Scientist: The target is a conjugal transfer protein from Bacillota, and the sequence shown may be only one domain of it: NDIPVSSAVNGVQIWSVTQADENQFSVIFTVEQLITENGSTKTVRSAYEVTVYVDGSGNMVLTKNPTITSIPVKSGYTPKAKESDGTVDAVTTDEINEFLTTFFKLYPTATAKELSYYVNEGVLKPIGKDYVFSELVNPIYNRIDSQVTVSVAVKYLDQQTKATQVSQFDLVLEKSGSNWKIIK
The starting design is a minibinder of 70 residues: NKVYYMRRPKSSKNRIEQLLRYLELFIALVMIAYLSSDEEEAEEQVEEYLEEEKSKDKDFKDATFYFEEQ

Structure prediction before any mutation:
Amino acid sequence: NDIPVSSAVNGVQIWSVTQADENQFSVIFTVEQLITENGSTKTVRSAYEVTVYVDGSGNMVLTKNPTITSIPVKSGYTPKAKESDGTVDAVTTDEINEFLTTFFKLYPTATAKELSYYVNEGVLKPIGKDYVFSELVNPIYNRIDSQVTVSVAVKYLDQQTKATQVSQFDLVLEKSGSNWKIIK
Amino acid sequence: NKVYYMRRPKSSKNRIEQLLRYLELFIALVMIAYLSSDEEEAEEQVEEYLEEEKSKDKDFKDATFYFEEQ
């Protein structure tokens, strides 16, 4: 006897969009389906690739039937908000807060030579902007071996536009002797 | 206070974001139609999904979707 089965698309998650030609894009995505069988509901995820033509006005047409593919594997990197794990004590936290405050006050106008005292070569470039530092927002410091990872938003006032900006920085710090430095 | 990162739907910088949202909607509607076994059911589900998304986001107000059986 047939068991009643129904399915519904609950949602789609785009994993990648790659331009294949001037107006053609290859899209890899997953589909979440809700399958109801004999009163029981379960969720099934499947992955597909499609090619979409997109004109200058944003109108879209599918240029081939979907192709089944393997479900993308999440990286070990999780983009969710970071949390403190308690590995950085209060004294070190104060040291890092002071270091970062000093650095971000300088950074908008810093020359490459001035940056070299705070940052390893090639990690950050001079920006040459009239930004005024306001505060560090939600700094999170976690120790990994001898290094400290930093996730922090920096609030700047752009003096030319009078706009307030919040700039996210994810950095790695290392202390050599008594001095902190941004190494990554 | 508000906020850290404001989207500006009126600027040309938001055009890419707008297209990505349209792309996501388009693909969802395509997959509803593609995975349905019955054209009438597919049309109903597409209409429901589209109306739900339009209620969430005014940018979709003029969106239209078309499919035909292959």
Structures and rankings alike are computed, not measured: each ranking reflects how favorably a structure prediction model scores that variant's interface with the target.
Trial 1 makes two replacements in the binder's first helix: histidine in place of Leu23 and isoleucine in place of Phe26. What do the old residues touch, and how does the variant rank?

Colleague: Leu23 sits among the target's Ile14, Val27, Val52 and Met60, and Phe26 lies against the target's Val52, Met60, Val61 and Leu62. The double variant ranks lower than the starting design, which remains the best design so far. The model no longer places the binder with confidence, so the new contacts can't be read. A likely reason is that histidine is too polar for such an oily patch, but the smaller isoleucine may share the blame, and this trial can't separate them.

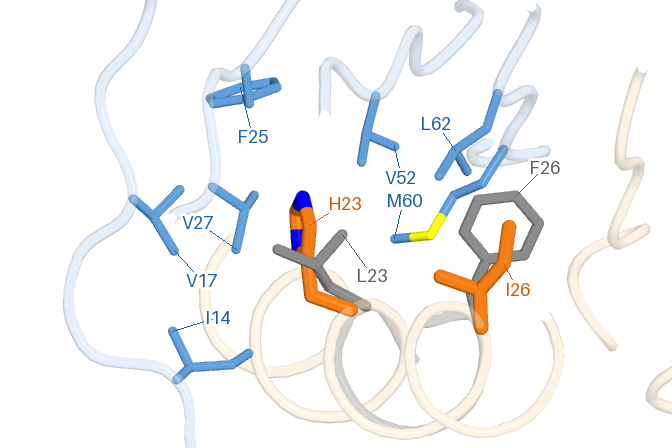
Histidine in place of Leu23 and isoleucine in place of Phe26, with the old side chains in gray, the new ones in orange and target residues including Ile14, Val27, Val52, Met60 and Leu62 in blue. Here and below, any dashes link polar atoms that lie close in one sampled model; the discussion ignores those that don't recur across predictions.

Scientist: Trial 2 goes back to the starting design and puts histidine in place of Arg15 and arginine in place of Met31. What are those two doing beforehand?

Colleague: Arg15, in the loop before the first helix, uses its side chain to hydrogen-bond the backbone of the target's Gly56. Met31, on the helix, is buried against the target's Phe29, Val31, Tyr48 and Pro66. With both replaced, the variant ranks far lower, and the best design so far is unchanged. Again the predicted placement is too uncertain to show what the new residues touch. Putting a charge where methionine met mostly nonpolar side chains probably hurts, though the change at 15 came along with it.

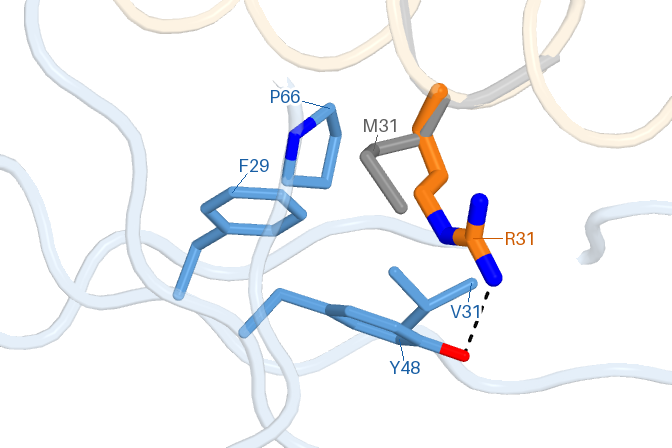
Arginine in place of Met31, shown with the target's Phe29, Val31, Tyr48 and Pro66.

Scientist: Trial 3 has glutamate in place of Leu19 and valine in place of Ile32, both on the first helix. Does either old residue matter much to the interface?

Colleague: Leu19 has only slight contact with the target's Gly58 and Met60, while Ile32 rests on the target's Val9. The variant ranks about level with the best design so far, which is kept. Glu19 still grazes Met60, and Val32 still rests on Val9. Valine is simply a slightly smaller oily side chain, and position 19 seems too lightly engaged for the new charge to cost much.

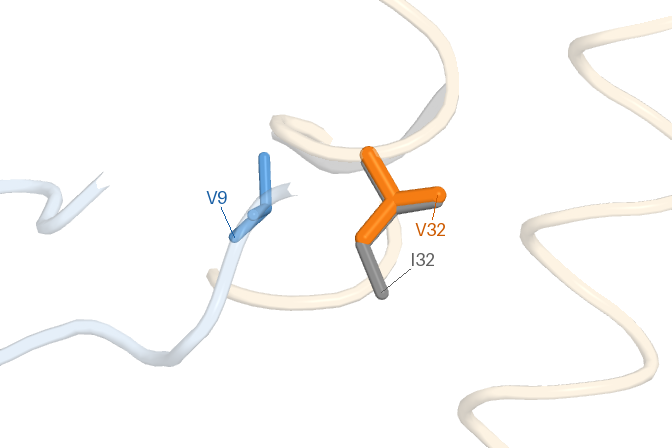
Valine in place of Ile32, shown with the target's Val9.

Scientist: Trial 4 is a single replacement further along the same helix, methionine in place of Leu35. What changes there?

Colleague: Leu35 touches only the target's Gln33. The variant ranks about the same, so it is not carried forward. Yet Met35 reaches more of the target than leucine did: it meets Val31 and Tyr48 as well as Gln33. The longer side chain probably explains the reach, but in this case extra contacts bring no predicted gain.

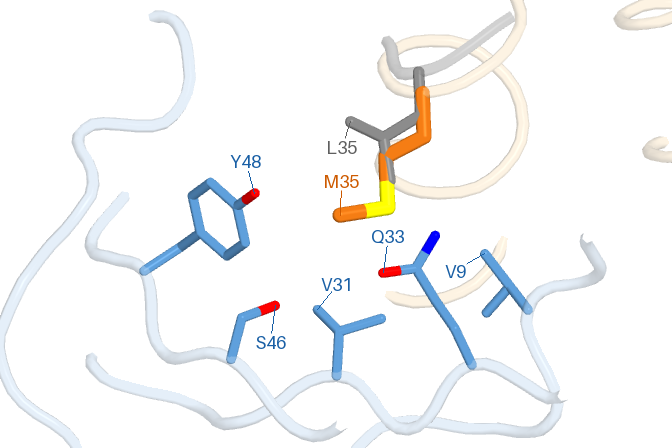
Methionine in place of Leu35, with the old binder laid onto the new pose and the target's Val9, Val31, Gln33, Ser46 and Tyr48 drawn.

Scientist: Trial 5 places arginine where Ala28 was, again with valine in place of Ile32. Is there room for something that large at 28?

Colleague: Ala28 lies against the target's Val12, and Ile32 against Val9. The variant ranks level with the best design so far, which stays in place. Arg28 fits: it keeps the contact with Val12, and its side chain adds a hydrogen bond to the backbone of the target's Asn10. Val32 stays on Val9, but the neighboring Ile27 of the binder loses its contact with Val12. The gain and the loss may roughly cancel.

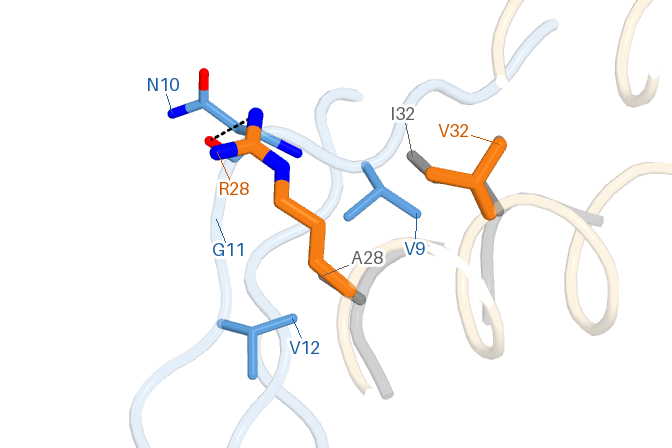
Arginine in place of Ala28 and valine in place of Ile32, shown with the target's Val9, Asn10, Gly11 and Val12.

Scientist: Trial 6 moves to the binder's first strand, with glutamine in place of Val3. What does Val3 hold on to?

Colleague: Nothing on the target that is steady. Even so, the variant ranks higher and becomes the best design so far, so Gln3 is carried forward. Gln3 shows no steady contact in this prediction either, so the contacts don't explain the gain.

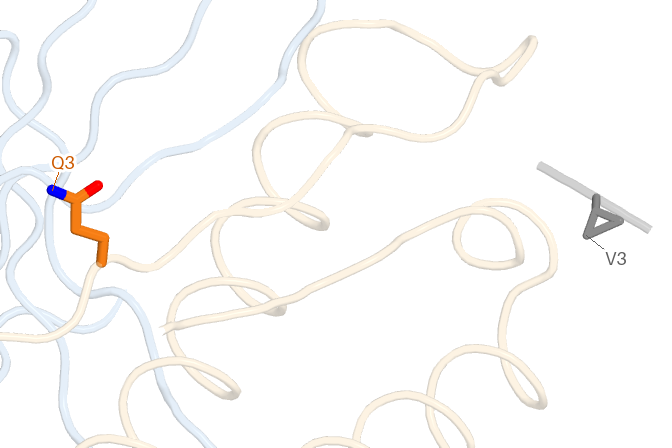
Glutamine in place of Val3, with the old binder laid onto the new pose and no target residue close enough to be drawn.

Scientist: Trial 7 builds on that design, with serine in place of Arg7, near the end of the same strand. Is a charge being lost from the interface?

Colleague: A charge goes, but from a residue that only brushes the target's Asn59. The variant ranks about the same and is set aside. Ser7 brushes Asn59 just as lightly, while the binder's Tyr22 loses its contact with the target's Met60. Position 7 probably has too little contact for its charge or size to count for much.

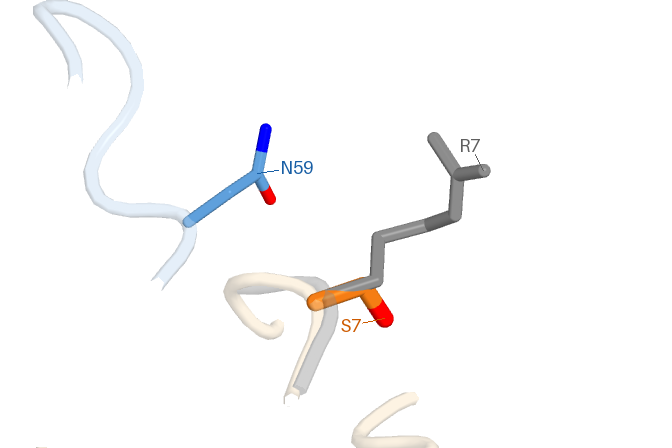
Serine in place of Arg7, shown with the target's Asn59.

Scientist: Trial 8 returns to Phe26, this time with alanine in its place, together with glutamine in place of Asp38 in a loop. What is at stake?

Colleague: Phe26 still covers the target's Val52, Met60, Val61 and Leu62, whereas Asp38 has no steady contact. The variant ranks lower, and the best design so far holds. Ala26 touches nothing steadily, Gln38 makes no contact either, and the whole binder shifts. In the new pose, the binder's Gln45 gives up a side-chain hydrogen bond to the backbone of the target's Ser7 and rests on Ala8 instead. The likeliest cause is the loss of a large aromatic side chain from an oily surface, though Gln38 was changed too.

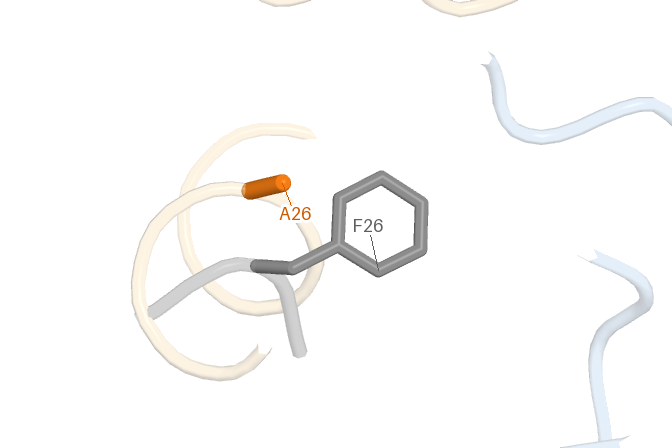
Alanine in place of Phe26, with the old binder laid onto the new pose and no target residue close enough to be drawn.

Scientist: In trial 9, tyrosine takes the place of Ile32 and leucine the place of Asp38. Could a bigger residue at 32 cover more of the target?

Colleague: It does cover more. Ile32 touches only Val9, and Asp38 touches nothing steadily. But the variant ranks lower and is not kept. Tyr32 meets the target's Ala8 and Val9, Leu38 remains without contact, and Gln45 again loses its hydrogen bond to the backbone of Ser7. That loss may contribute, but the contacts don't settle whether position 32 or 38 is responsible.

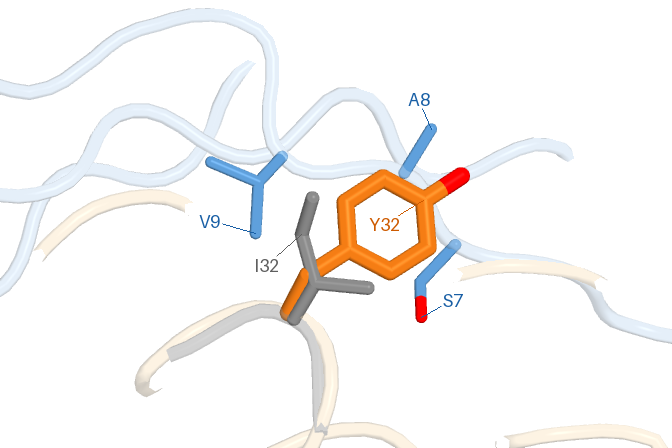
Tyrosine in place of Ile32, shown with the target's Ser7, Ala8 and Val9.

Scientist: Trial 10 puts serine in place of Tyr4 on the first strand. Does the tyrosine side chain earn its place?

Colleague: Tyr4 does two things: its backbone pairs by hydrogen bond with the backbone of the target's Leu62, and its ring lies against Leu62. The variant ranks level, and the best design so far stands. Ser4 keeps the backbone pairing but loses the side-chain contact. The strand's backbone seems to matter more here than the ring does.

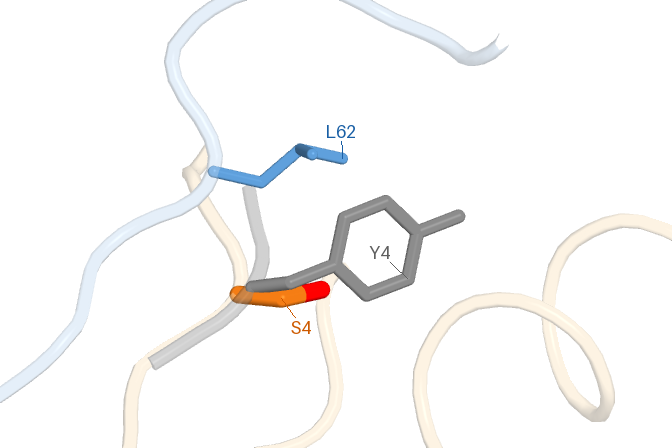
Serine in place of Tyr4, with the old binder laid onto the new pose and the target's Leu62 drawn.

Scientist: Trial 11 combines leucine in place of Asn14, in the loop before the first helix, with phenylalanine in place of Leu35. What do the originals contribute?

Colleague: Not much: Asn14 has no steady contact, and Leu35 touches only Gln33. The variant ranks far higher and becomes the best design so far, carrying both replacements forward. Phe35 now meets the target's Val9, Val31, Gln33 and Tyr48. Leu14 pairs backbone to backbone with Gly56 and rests on Ser57. This comes despite two losses, Tyr22's contact with Met60 and Gln45's hydrogen bond to Ser7. A broad aromatic ring plausibly suits the patch around 35, but the credit belongs to the pair until something separates them.

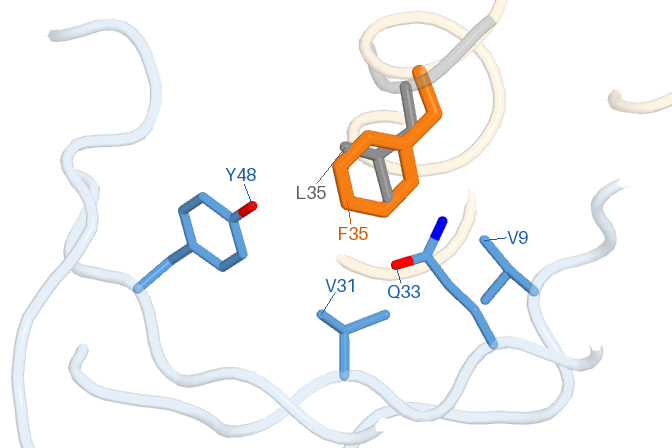
Phenylalanine in place of Leu35, shown with the target's Val9, Val31, Gln33 and Tyr48.

Scientist: Trial 12 starts from that design and has leucine in place of Met6 and tyrosine in place of Ile27. If aromatics can help, does 27 take one?

Colleague: Ile27 sits on the target's Val12, Val27, Phe29 and Val50, in the middle of the helix's contact face. Met6, on the strand, pairs backbone to backbone with Met60. The variant ranks far lower, so neither replacement is kept. Leu6 preserves its pairing. Tyr27 actually touches more than isoleucine did, adding the target's Ile14, Val52 and Leu62, but the binder's Leu23 loses Val27 and Val52. Perhaps the bulkier, more polar tyrosine crowds its neighbor out of the oily patch.

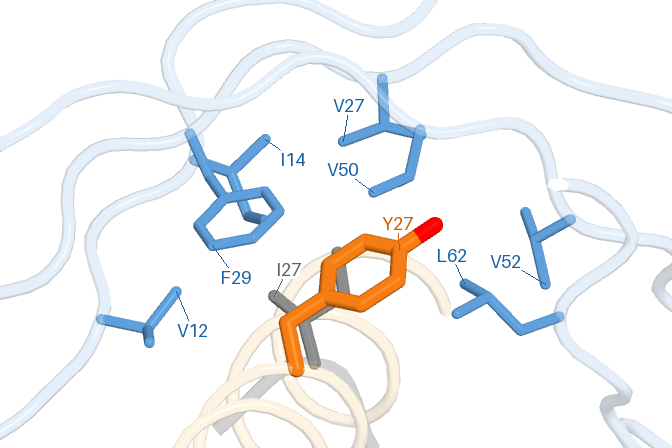
Tyrosine in place of Ile27, shown with the target's Val12, Ile14, Val27, Phe29, Val50, Val52 and Leu62.

Scientist: Trial 13 reverses one earlier change, with leucine in place of Phe35, and also puts leucine in place of Arg8 in the loop after the strand. What does Arg8 do?

Colleague: Its side chain hydrogen-bonds the backbone of the target's Ser57 and rests on Gly58, while its own backbone hydrogen-bonds Asn59. Phe35 has its four contacts, Val9, Val31, Gln33 and Tyr48. The variant ranks lower, and the best design so far stays. Leu35 is back to Gln33 alone. Leu8 keeps Gly58 and the backbone bond to Asn59 but can't replace the hydrogen bond to Ser57, since its side chain is nonpolar. Leu14 also loses its contacts with Gly56 and Ser57. Either replacement could account for the drop.

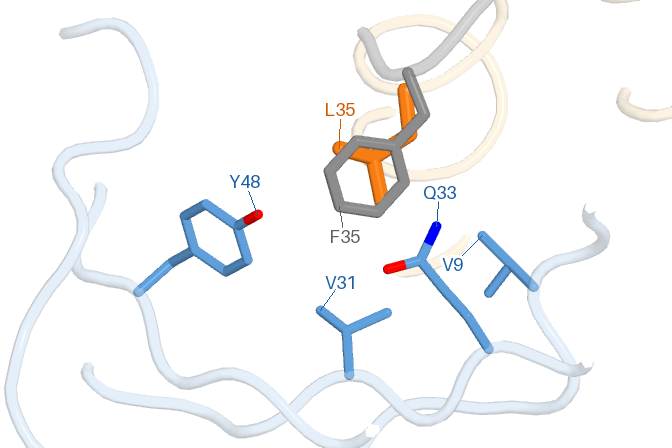
Leucine in place of Phe35, shown with the target's Val9, Val31, Gln33 and Tyr48.

Scientist: Trial 14 has leucine in place of Ile27 and glutamate in place of Tyr34. What are the starting contacts this time?

Colleague: Ile27 touches Val12, Val27, Phe29 and Val50, and Tyr34 rests on the target's Pro66. The variant ranks higher and is the new best design so far, with both replacements carried forward. Oddly, Leu27 keeps steady contact only with Phe29. Glu34 stays on Pro66, Val30 now reaches Pro66 too, and the backbone of Lys2 gains a hydrogen bond to Asn65. Arg8 loses its contact with Gly58. These small gains may help, but the contacts don't clearly explain the result or say which replacement matters.

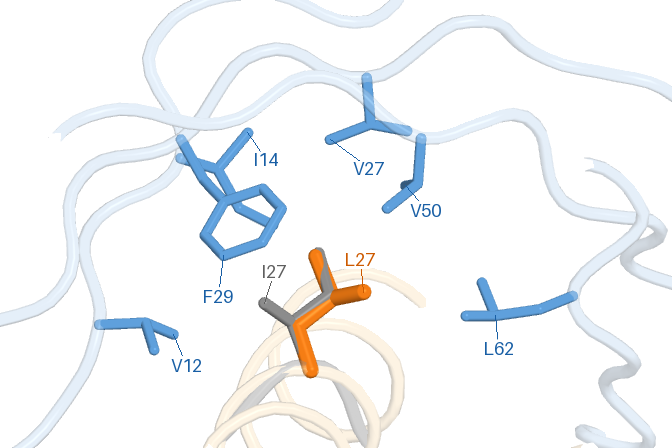
Leucine in place of Ile27, with the old binder laid onto the new pose and the target's Val12, Ile14, Val27, Phe29, Val50 and Leu62 drawn.

Scientist: Trial 15 puts leucine in place of Met6 again, now with proline in place of Arg8. What could proline disturb?

Colleague: Arg8 makes two kinds of hydrogen bond, from its side chain to the backbone of Ser57 and from its backbone to Asn59. Met6 pairs with Met60 and also rests on it. The variant ranks far lower and is dropped. Leu6 keeps everything Met6 had. Pro8 touches Gly58 and Asn59 but makes neither hydrogen bond, and the nearby Ser11, Ser12 and Leu14 lose their backbone bonds to Ser57 and Gly56. Proline has no backbone N–H to offer and no polar side chain, which probably undermines this stretch.

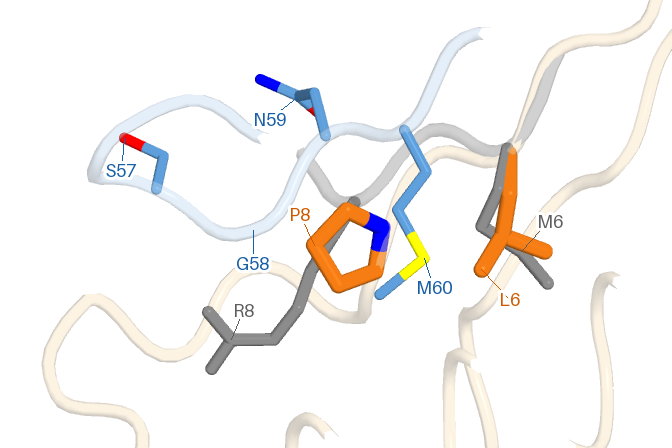
Proline in place of Arg8 and leucine in place of Met6, shown with the target's Ser57, Gly58, Asn59 and Met60.

Scientist: Trial 16 keeps Arg8 and has leucine in place of Met6, with arginine in place of Glu52 on the second helix. Does Met6 itself matter?

Colleague: Met6 has its pairing and contact with Met60, and Glu52 has no steady contact. The variant ranks about the same, so the best design so far remains. Leu6 again holds on to Met60, Arg52 touches nothing steadily, and only Leu19's contact with Gly56 is lost. One oily side chain seems to serve as well as the other at position 6. That also makes Tyr27 the likelier culprit in trial 12, though the background there was different.

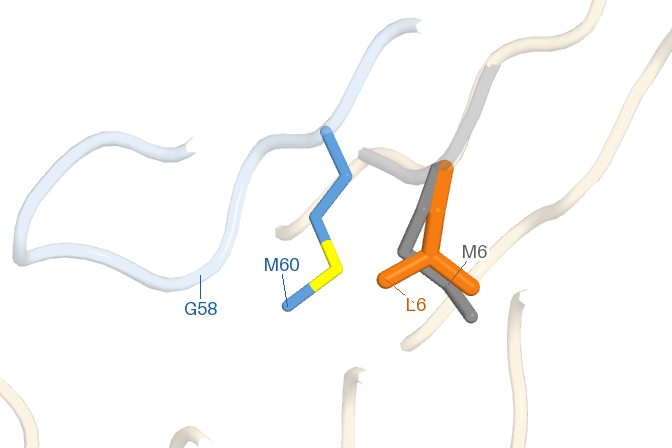
Leucine in place of Met6, shown with the target's Gly58 and Met60.

Scientist: Trial 17 tests proline in place of Arg8 with nothing else changed. What happens when it stands alone?

Colleague: The same two hydrogen bonds are at risk, to Ser57 and Asn59. The variant ranks far lower, and the best design so far is untouched. Pro8 again rests on Gly58 and Asn59 without either bond, Ser11 and Ser12 lose their backbone bonds to Ser57, and Met6 no longer rests on Met60. Here the drop belongs to proline alone, most likely through the lost hydrogen bonding.

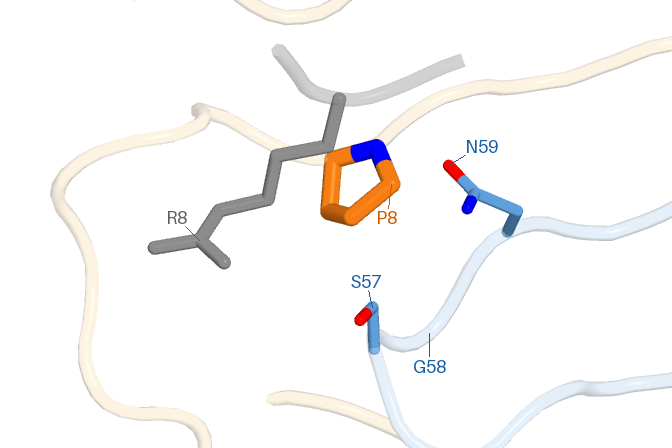
Proline in place of Arg8, shown with the target's Ser57, Gly58 and Asn59.

Scientist: So which design ends up as the overall best?

Colleague: The one from trial 14. It differs from the start by Gln3, Leu14, Leu27, Glu34 and Phe35, and it is predicted to rank far higher than the starting design.
The final sequence: NKQYYMRRPKSSKLRIEQLLRYLELFLALVMIAEFSSDEEEAEEQVEEYLEEEKSKDKDFKDATFYFEEQ

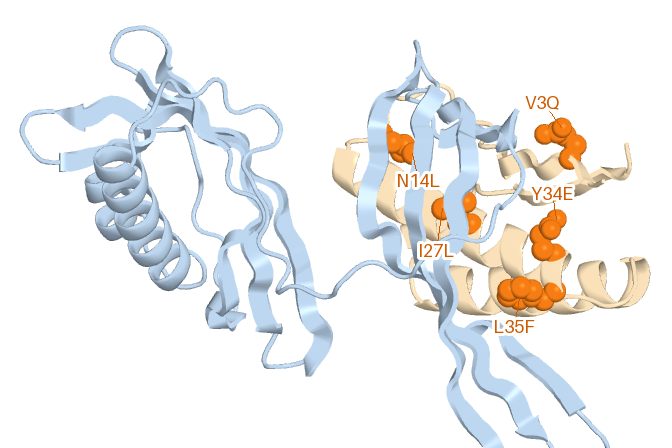
The whole final complex, with the target in pale blue, the binder in pale orange and the side chains that differ from the start as orange spheres.

Scientist: What does this target want from a binder, then?

Colleague: The predictions favor two elements working together. One is a helix with an oily face. Leu23, Phe26 and Met31 cover the target's nonpolar strand residues, from Ile14 and Val27 across to Val52 and Met60, with Phe29, Val31 and Tyr48 under Met31. Polar, charged or much smaller side chains there go with lower rankings, though always alongside a second change. Position 27 appears to want a compact oily residue such as leucine, not tyrosine. Position 35 seems to want a phenylalanine against Val9, Val31, Gln33 and Tyr48; methionine there brings no gain, and the case for the ring still rests on paired changes.

The other element is the strand and the loop after it, which hydrogen-bond along the target from Gly56 to Leu62. Arg8 is the key residue, and proline there is the clearest thing to avoid. At positions 4 and 6 the backbone pairing seems to matter most, since serine at 4 and leucine at 6 are both tolerated. Leu14 may help by extending the pairing to Gly56, but it arrived together with Phe35.

The edges are more forgiving. Position 7 accepts serine, 28 accepts arginine, and 32 accepts valine, while tyrosine at 32 came with a lower ranking in a paired trial. Glu34 is tolerated beside Pro66, and Gln3 helps for reasons the contacts at the time don't show, although in the final model its side chain hydrogen-bonds the backbone of Leu62. Touching more of the target is not enough by itself: Tyr27 did that and still ranked far lower.